# Mutating a helical minibinder against a Chitinophaga DUF5017 protein

The surface covered by the binder consisted of several β-strands and their neighbouring loops on a DUF5017 domain-containing protein from Chitinophaga. It mixed aliphatic and aromatic side chains with serines, asparagines and lysines. The binder was a 63-residue minibinder with three helices. All structures were computed, and every change in binding came from how a structure prediction model scored the variant's interface, not from measurement.

Target sequence: MKTVLIILSILTMTVSCKKEPKLDTPDFNLTASSVTFEAGKEGQFDFEGTAGIISFYSGETGFEYAPPGTAGSVNKSVTVKGYSDARPTKFTYTYAAKGTYKAFFVAKNVNIYAGKEVVRAITVTVTD

Starting binder: QSFPEVLRELVQVLREVKKRNGDDEEIIKKYVKFLVDLYEKFFNKHGYNKDEVKSIIYYFLNQ

Here is the predicted structure of the unmutated complex.
């Protein structure tokens, strides 16, 4: 077994105690339930609150949200906020093709003991 | 195994690497890349991309 795996196994045994600190559900909301953007032009999402990590799934092919552990859970996301990034109040994104997309922002508070998340949906209508 | 459990284990392994190698940034960077790549499918299944995971790991590693 590789040295990393042996170390990981030993550490797992030492940290298996029942100490799980409390962690708040992210206070993160979108300011709208739908938006209309022009294809090829930068669109803007506005939101309130924040989280440790915020991810965006545009709803385009390959970027669709699915709950973790389901088919499609490996679809790509765009990072809105990494763990140490400053709090954003908006996020911009450009859709190339007209259509209607079901987009999602997934906000997560996470540490080495626990994690909580909220999922916020928004309908994006993209016109020519 | 949950995302926080794996995260804790990886941070603890990386803390041991730092202890053995004295905060050598290039060695730490190589181990972080190796572990994040090794666990990429697990992280994606739990809704995290590699950049997000790296940001979390570095935060707790530098505590």
């Amino acid at each position: 077994m590789k040295t990393v795996l042996i170390i990981l196994s030993i550490l797992t045994m030492t940290v298996s105690c029942k100490k799980e600190p409390k962690l708040d559900t992210p206070d993160f909301n979108l300011t709208a339930s739908s938006v209309t953007f022009e294809a090829g032009k930068e669109g803007q999402f506005d939101f309130e609150g924040t989280a440790g990590i915020i991810s965006f799934y545009s709803g385009e092919t390959g970027f669709e949200y699915a709950p973790p552990g389901t088919a499609g859970s490996v679809n790509k996301s765009v990072t809105v906020k990494g763990y140490s990034d400053a709090r954003p109040t908006k996020f911009t994104y450009t859709y190339a093709a007209k259509g209607t997309y079901k987009a999602f922002f997934v906000a997560k508070n996470v540490n080495i003991y626990a994690g909580k998340e909220v999922v916020r949906a928004i309908t994006v209508t993209v016109t020519d | 195994q949950s995302f926080p459990e794996v995260l804790r284990e990886l941070v603890q392994v990386l803390r041991e690497v730092k202890k053995r190698n004295g905060d050598d940034e290039e060695i730490i960077k190589k181990y972080v890349k190796f572990l994040v790549d090794l666990y990429e499918k697990f992280f994606n299944k739990h809704g995290y991309n590699k950049d997000e995971v790296k940001s979390i790991i570095y935060y707790f590693l530098n505590q």

Each trial mutated the working design, meaning the best binder so far, and was compared with it.

## Trial 1: p.Gln12Val + p.Glu52Lys

With p.Gln12Val + p.Glu52Lys, predicted binding was greatly reduced. Binder Gln12, in helix 1, had made no steady target contact, whereas Glu52, in helix 3, had rested against target Ile53 and hydrogen-bonded to target Ser55. The variant could not be placed reliably on the target. Reversing a charge near target Lys108 was a plausible cause, but the two mutations were not separated. Both were discarded.

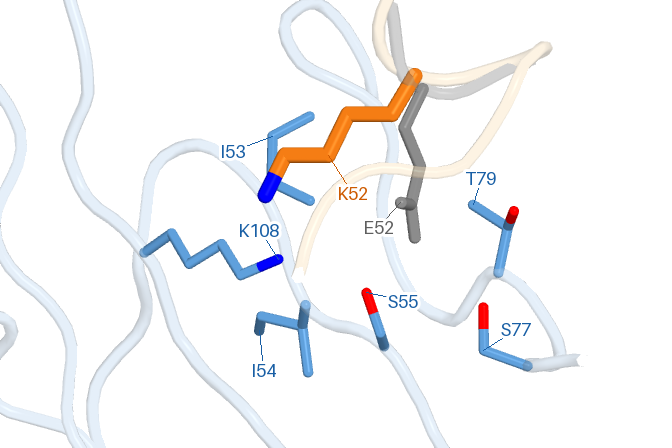
Binder p.Glu52Lys laid onto the earlier pose near target Ile53, Ser55 and Lys108, with the old side chain gray, the new one orange and target residues blue. Dashes in these pictures mark polar contacts in a single prediction; the text follows the consensus of the predictions, so the two can differ.

## Trial 2: p.Val13Pro + p.Phe34Leu

The pair p.Val13Pro + p.Phe34Leu left predicted binding essentially unchanged. Binder Val13, in helix 1, had touched target Ile7. With proline, which tends to disturb helices, that contact disappeared and the pose shifted. Neither phenylalanine nor leucine at position 34, in helix 2, held a target contact. The Ile7 contact therefore seemed dispensable, and the working design stayed as it was.

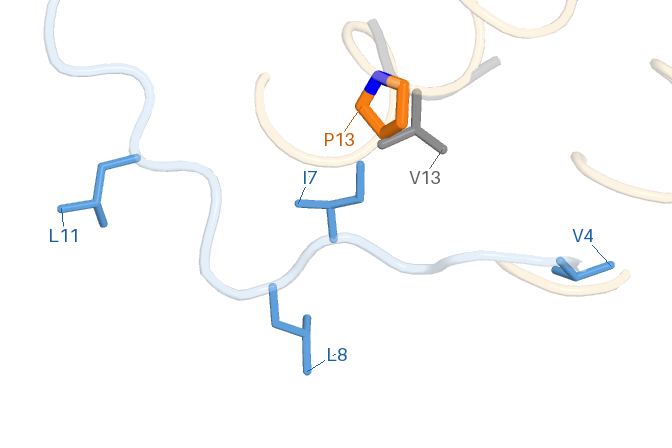
Binder p.Val13Pro with target Val4, Ile7, Leu8 and Leu11.

## Trial 3: p.Leu7Lys

The p.Leu7Lys variant was far inferior by the score and was dropped. Binder Leu7, in helix 1, had lain against target Ile112, and with lysine the model found no dependable arrangement of the complex. Burying a charge without a partner is costly, so this position probably needed a nonpolar side chain.

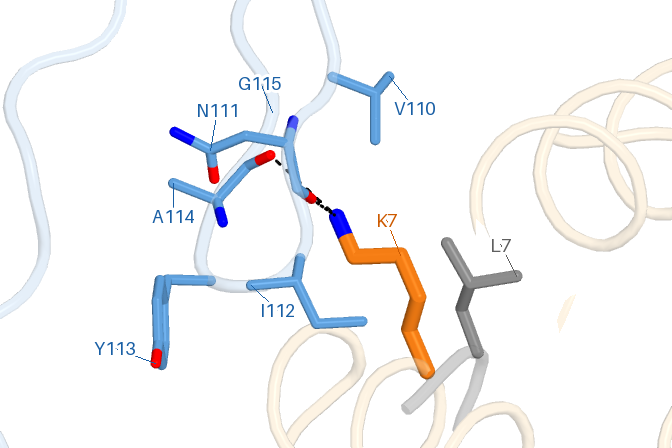
Binder p.Leu7Lys beside target residues Val110 to Gly115.

## Trial 4: p.Pro4Phe + p.Asn49Gln

Together, p.Pro4Phe + p.Asn49Gln were predicted to improve binding. Binder Pro4, in helix 1, had touched target Tyr113 and Ala114, and the broader phenylalanine also reached Val110, Ile112 and Gly115. In the loop before helix 3, the longer amide of Gln49 exchanged hydrogen bonds to target Ser77 and Thr79 for bonds to Tyr57 and the Asn75 backbone.

The pose shifted, and binder Glu52 gained a salt bridge to target Lys108, while binder Phe3 left target Val110 and binder Phe60 left target Tyr83. Wider nonpolar coverage or the new polar pairings could have explained the gain, so neither mutation could be credited alone. Both entered the working design.

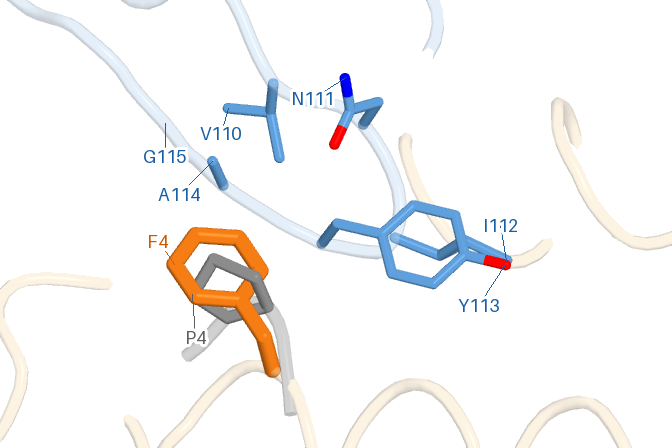
Binder p.Pro4Phe beside target residues Val110 to Gly115.

## Trial 5: p.Tyr59His

The p.Tyr59His variant was superior by the score and became the working design. Binder Tyr59, in helix 3, had leaned on target Tyr83. Histidine kept that contact and added a hydrogen bond to target Ser84, suggesting that a smaller ring with polar nitrogens suited this loop. Binder Phe60 also regained target Tyr83, while binder Phe4 slipped off target Gly115, so the new bond was not necessarily the whole explanation.

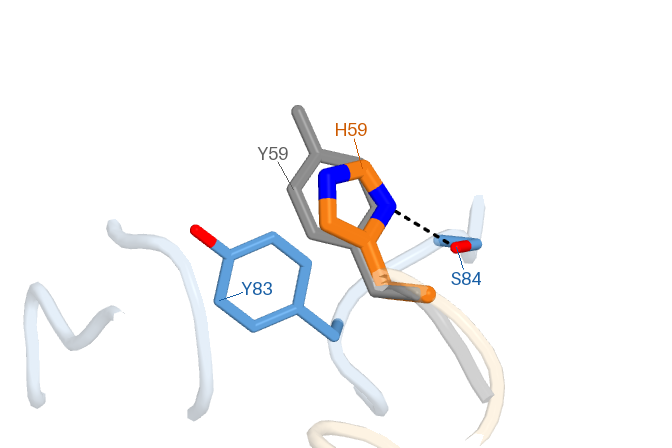
Binder p.Tyr59His with target Tyr83 and Ser84, the old binder laid onto the new pose.

## Trial 6: p.Ile56Trp

Predicted binding was sharply reduced by p.Ile56Trp. Binder Ile56, in helix 3, had nestled against target Ile53 and Val110, both strand residues. The tryptophan variant had no trustworthy placement, probably because its bulky indole could not fit where isoleucine had. Ile56 was retained.

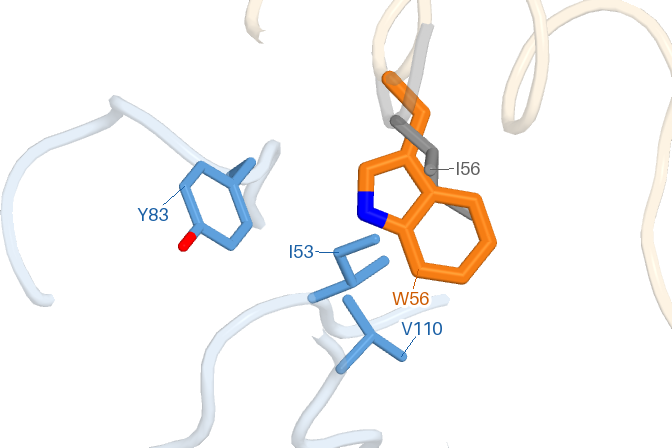
Binder p.Ile56Trp with target Ile53, Tyr83 and Val110.

## Trial 7: p.Phe34Val + p.Glu52Val

The combination p.Phe34Val + p.Glu52Val was predicted to impair binding and was not kept. Binder position 34 still had no steady target partner. Val52 touched target Ile53 and Thr79 but could form neither the hydrogen bond to Ser55 nor the salt bridge to Lys108. Elsewhere, binder Tyr48 met target Ile53, binder Gln49 switched from target Asn75 to Ser77, and binder His59 lost its bond to target Ser84.

Losing the carboxylate was a likely cause, consistent with trial 1. However, the smaller valine at position 34 might also have loosened the binder's own fold.

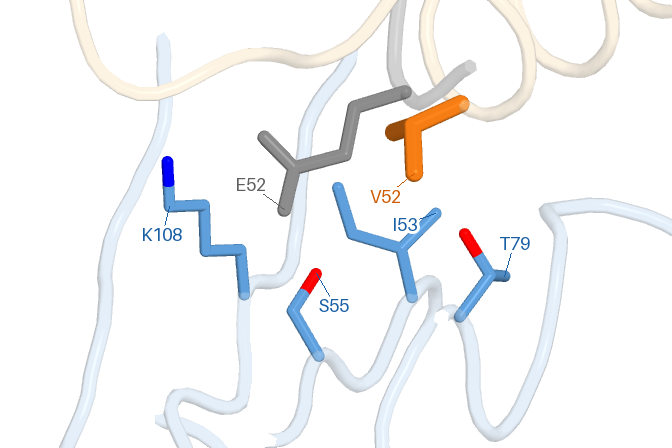
Binder p.Glu52Val with target Ile53, Ser55, Thr79 and Lys108.

## Trial 8: p.Gln49Trp

By the score, p.Gln49Trp was markedly inferior. Binder Gln49 had hydrogen-bonded to the backbone of target Asn75, whereas tryptophan lay against Asn75 and bonded to Tyr57. The pose moved: binder Phe4 reached target Gly115, binder Glu9 met target Thr12, and binder Ser55 lost target Gly82. A large, rigid ring apparently fitted this polar patch less well than a flexible amide, and glutamine stayed.

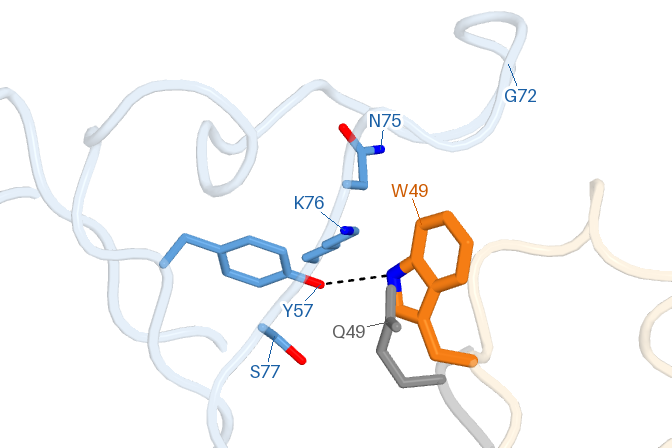
Binder p.Gln49Trp with target Tyr57, Asn75, Lys76 and Ser77.

## Trial 9: p.Phe34Leu

On its own, p.Phe34Leu left predicted binding about the same. Neither side chain at this helix 2 position engaged the target steadily, which agreed with trial 2. The mutation was not adopted.

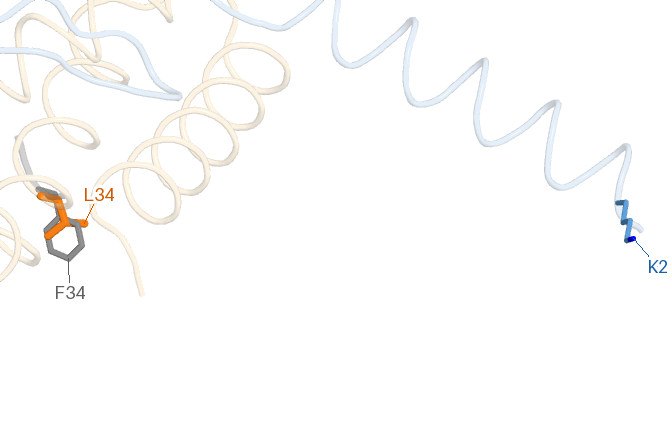
Binder p.Phe34Leu with target Lys2.

## Trial 10: p.Val11Leu

Predicted binding was improved by p.Val11Leu, which joined the working design. At this helix 1 position, both valine and leucine only grazed target Ile112, so the contacts did not explain the gain. Leucine generally favours helices more than valine does and may have steadied the binder.

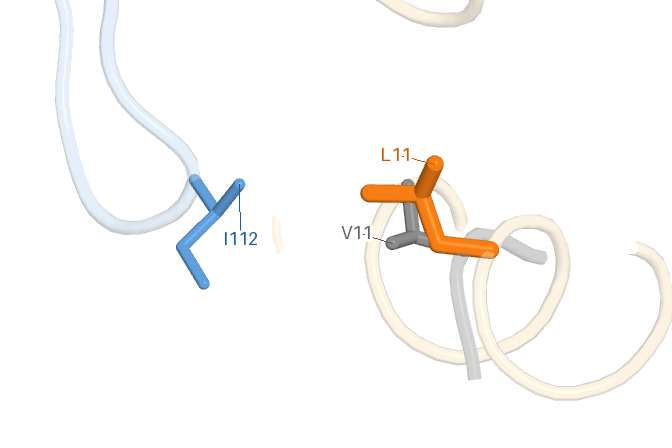
Binder p.Val11Leu with target Ile112.

## Trial 11: p.Phe60Leu

The p.Phe60Leu variant was comparable by the score and was not carried forward. Binder Phe60, in helix 3, had spanned target Tyr83, Asn111 and Ile112, and leucine kept the latter two. Other contacts also lapsed: binder Leu7 with target Ile112, binder Ser55 with target Gly82, and the bond from binder His59 to target Ser84. An aromatic ring thus seemed optional at position 60, and not every modelled contact appeared essential.

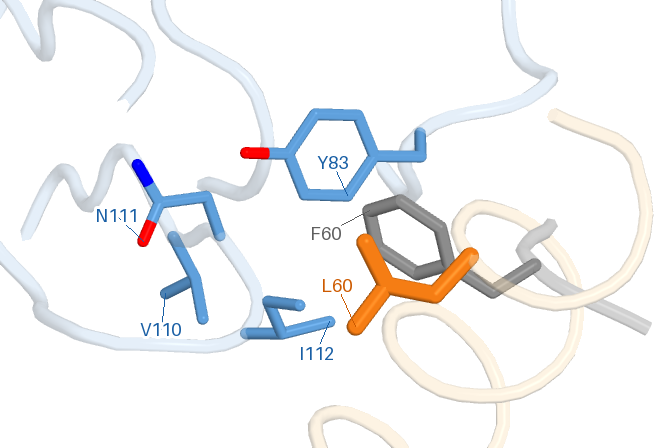
Binder p.Phe60Leu with target Tyr83, Val110, Asn111 and Ile112.

## Trial 12: p.Glu9Met

With p.Glu9Met, predicted binding was effectively unchanged. Neither residue at this helix 1 position held on to the target, so removing the charge probably mattered little to the interface. Glu9 remained.

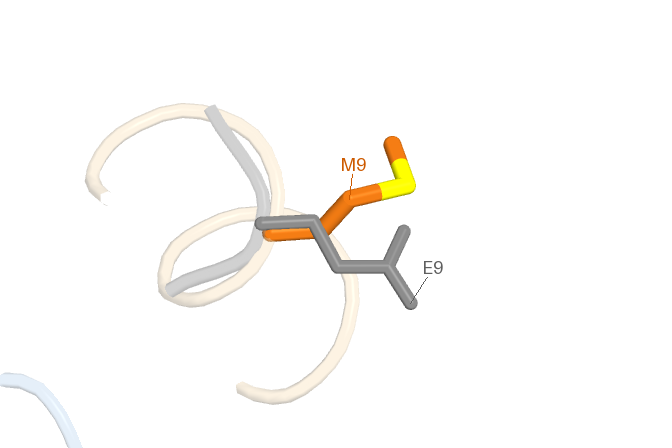
Binder p.Glu9Met, with no target residue close enough to be drawn.

## Trial 13: p.Gln12Arg

The mutation p.Gln12Arg was predicted neither to improve nor to impair binding, and it was set aside. Like glutamine, the longer, positively charged arginine found no lasting target partner. This tolerance pointed further towards binder position 52 as the cause in trial 1, although valine at position 12 was never tested alone.

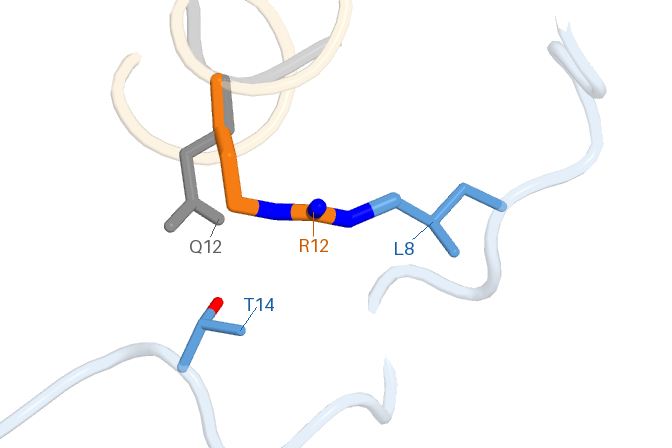
Binder p.Gln12Arg with target Leu8 and Thr14, the old binder laid onto the new pose.

## Trial 14: p.Val17Ile

Predicted binding held level with p.Val17Ile. This helix 1 position lay away from the target, where the extra carbon gained no contact. The working design kept valine.

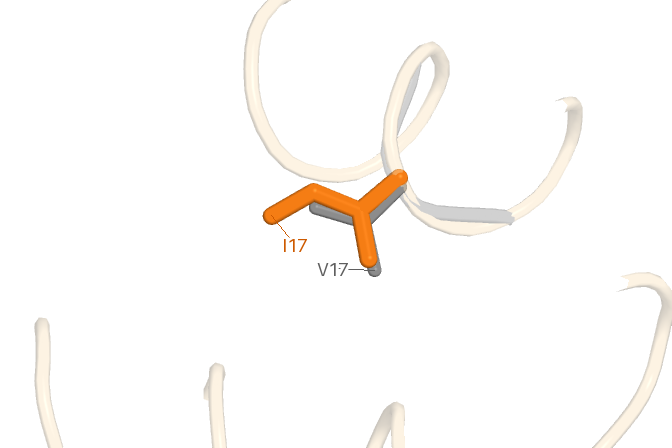
Binder p.Val17Ile, with the old binder laid onto the new pose and no target residue near enough to be drawn.

## Trial 15: p.Phe4Glu

The p.Phe4Glu variant was inferior by the score and was discarded. In the working design, binder Phe4 covered target Ile112, Tyr113, Ala114 and Gly115. In a shifted pose, glutamate still touched Ile112 through Ala114 and hydrogen-bonded to the Gly115 backbone. That bond apparently did not compensate for replacing a broad ring with a charge on a largely nonpolar surface.

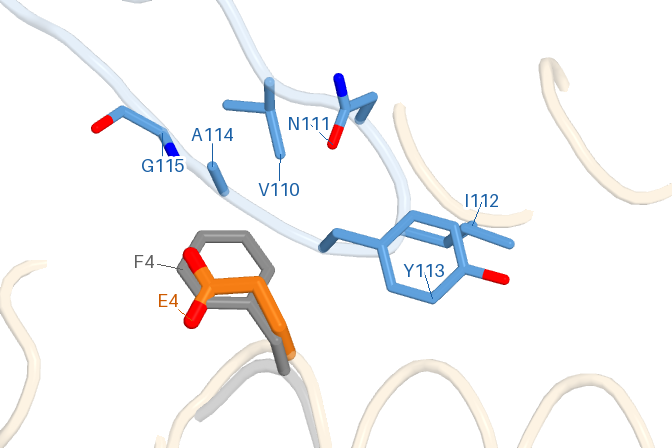
Binder p.Phe4Glu beside target residues Val110 to Gly115.

## Trial 16: p.Arg8Trp + p.Phe60Tyr

Predicted binding was reduced with p.Arg8Trp + p.Phe60Tyr. Binder Arg8, in helix 1, had lain along target Ile112 and Tyr113 and hydrogen-bonded to the Ile112 backbone. Tryptophan kept only the nonpolar contact with Ile112. Tyr60 still touched target Asn111 and Ile112 but met Tyr83 through a hydrogen bond, and binder Lys45 lost its backbone bond to target Gly69.

Losing arginine's reach and hydrogen bond was a reasonable explanation, but the added hydroxyl at position 60 could not be excluded. Neither mutation was kept.

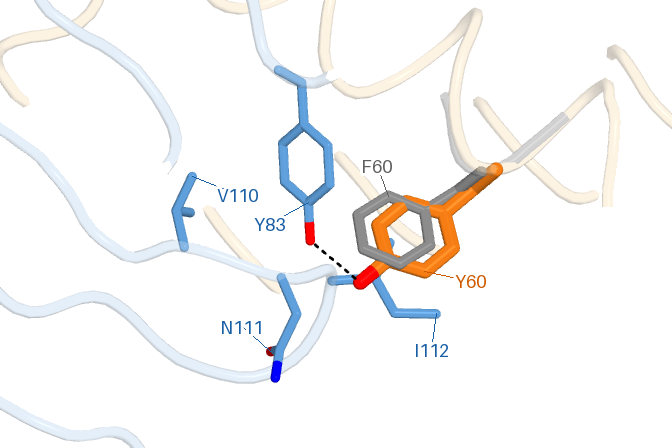
Binder p.Phe60Tyr with target Tyr83, Val110, Asn111 and Ile112, the old binder laid onto the new pose.

## Trial 17: p.Val13Ile

The p.Val13Ile variant was on a par with the working design by the score. Binder Val13 no longer had a steady target contact, and isoleucine made none either. As in trial 2, this position seemed peripheral, and valine stayed.

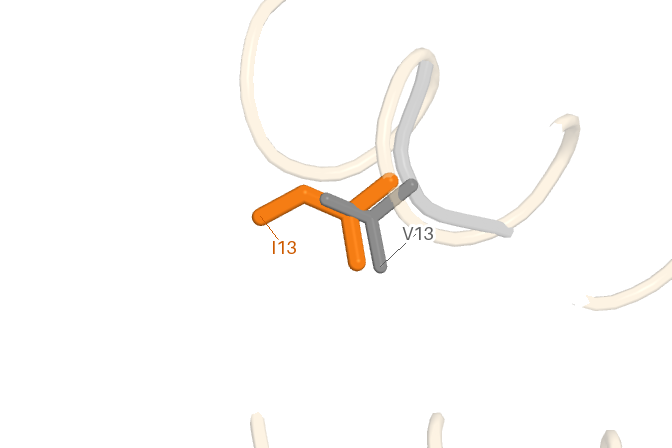
Binder p.Val13Ile, with no target residue close enough to be drawn.

## The final design

The best design carried p.Pro4Phe + p.Val11Leu + p.Asn49Gln + p.Tyr59His. Its predicted binding was greatly improved over the start, and its interface was modelled with confidence.

Final binder: QSFFEVLRELLQVLREVKKRNGDDEEIIKKYVKFLVDLYEKFFNKHGYQKDEVKSIIYHFLNQ

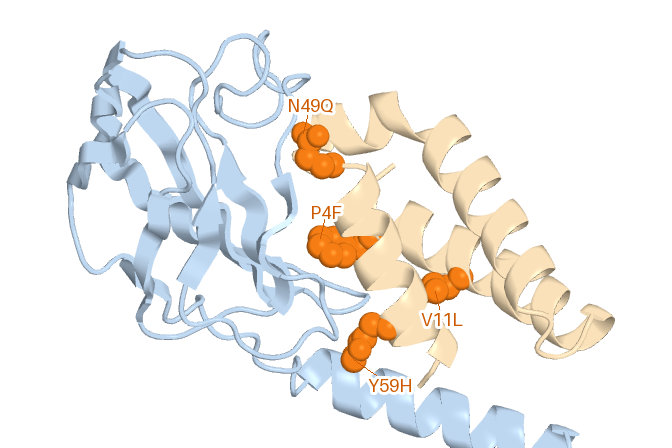
The final complex, with the target pale blue, the binder pale orange and the side chains that differ from the start shown as orange spheres.

## What the predictions favoured on this target

Around target Ile112 to Gly115, the predictions favoured nonpolar cover from helix 1, with phenylalanine at binder position 4 and leucine at 7. Arg8 added a bond to the target backbone, though its value was not isolated, and leucine outperformed valine at 11 for unclear reasons.

Along helix 3, the favoured pattern was glutamate at 52 facing target Ser55 and Lys108, isoleucine at 56 against target Ile53 and Val110, histidine at 59 beside target Tyr83 and Ser84, and phenylalanine or leucine at 60. A flexible amide suited loop position 49. Binder Lys45, Gly47, Tyr48 and Ser55 also made contacts but were never varied, while the substitutions tried at 9, 13 and 17 made little difference.

The changes to avoid, according to the predictions, were lysine at binder position 7, glutamate at 4, tryptophan at 49 or 56 and, with less certainty, loss of the carboxylate at 52.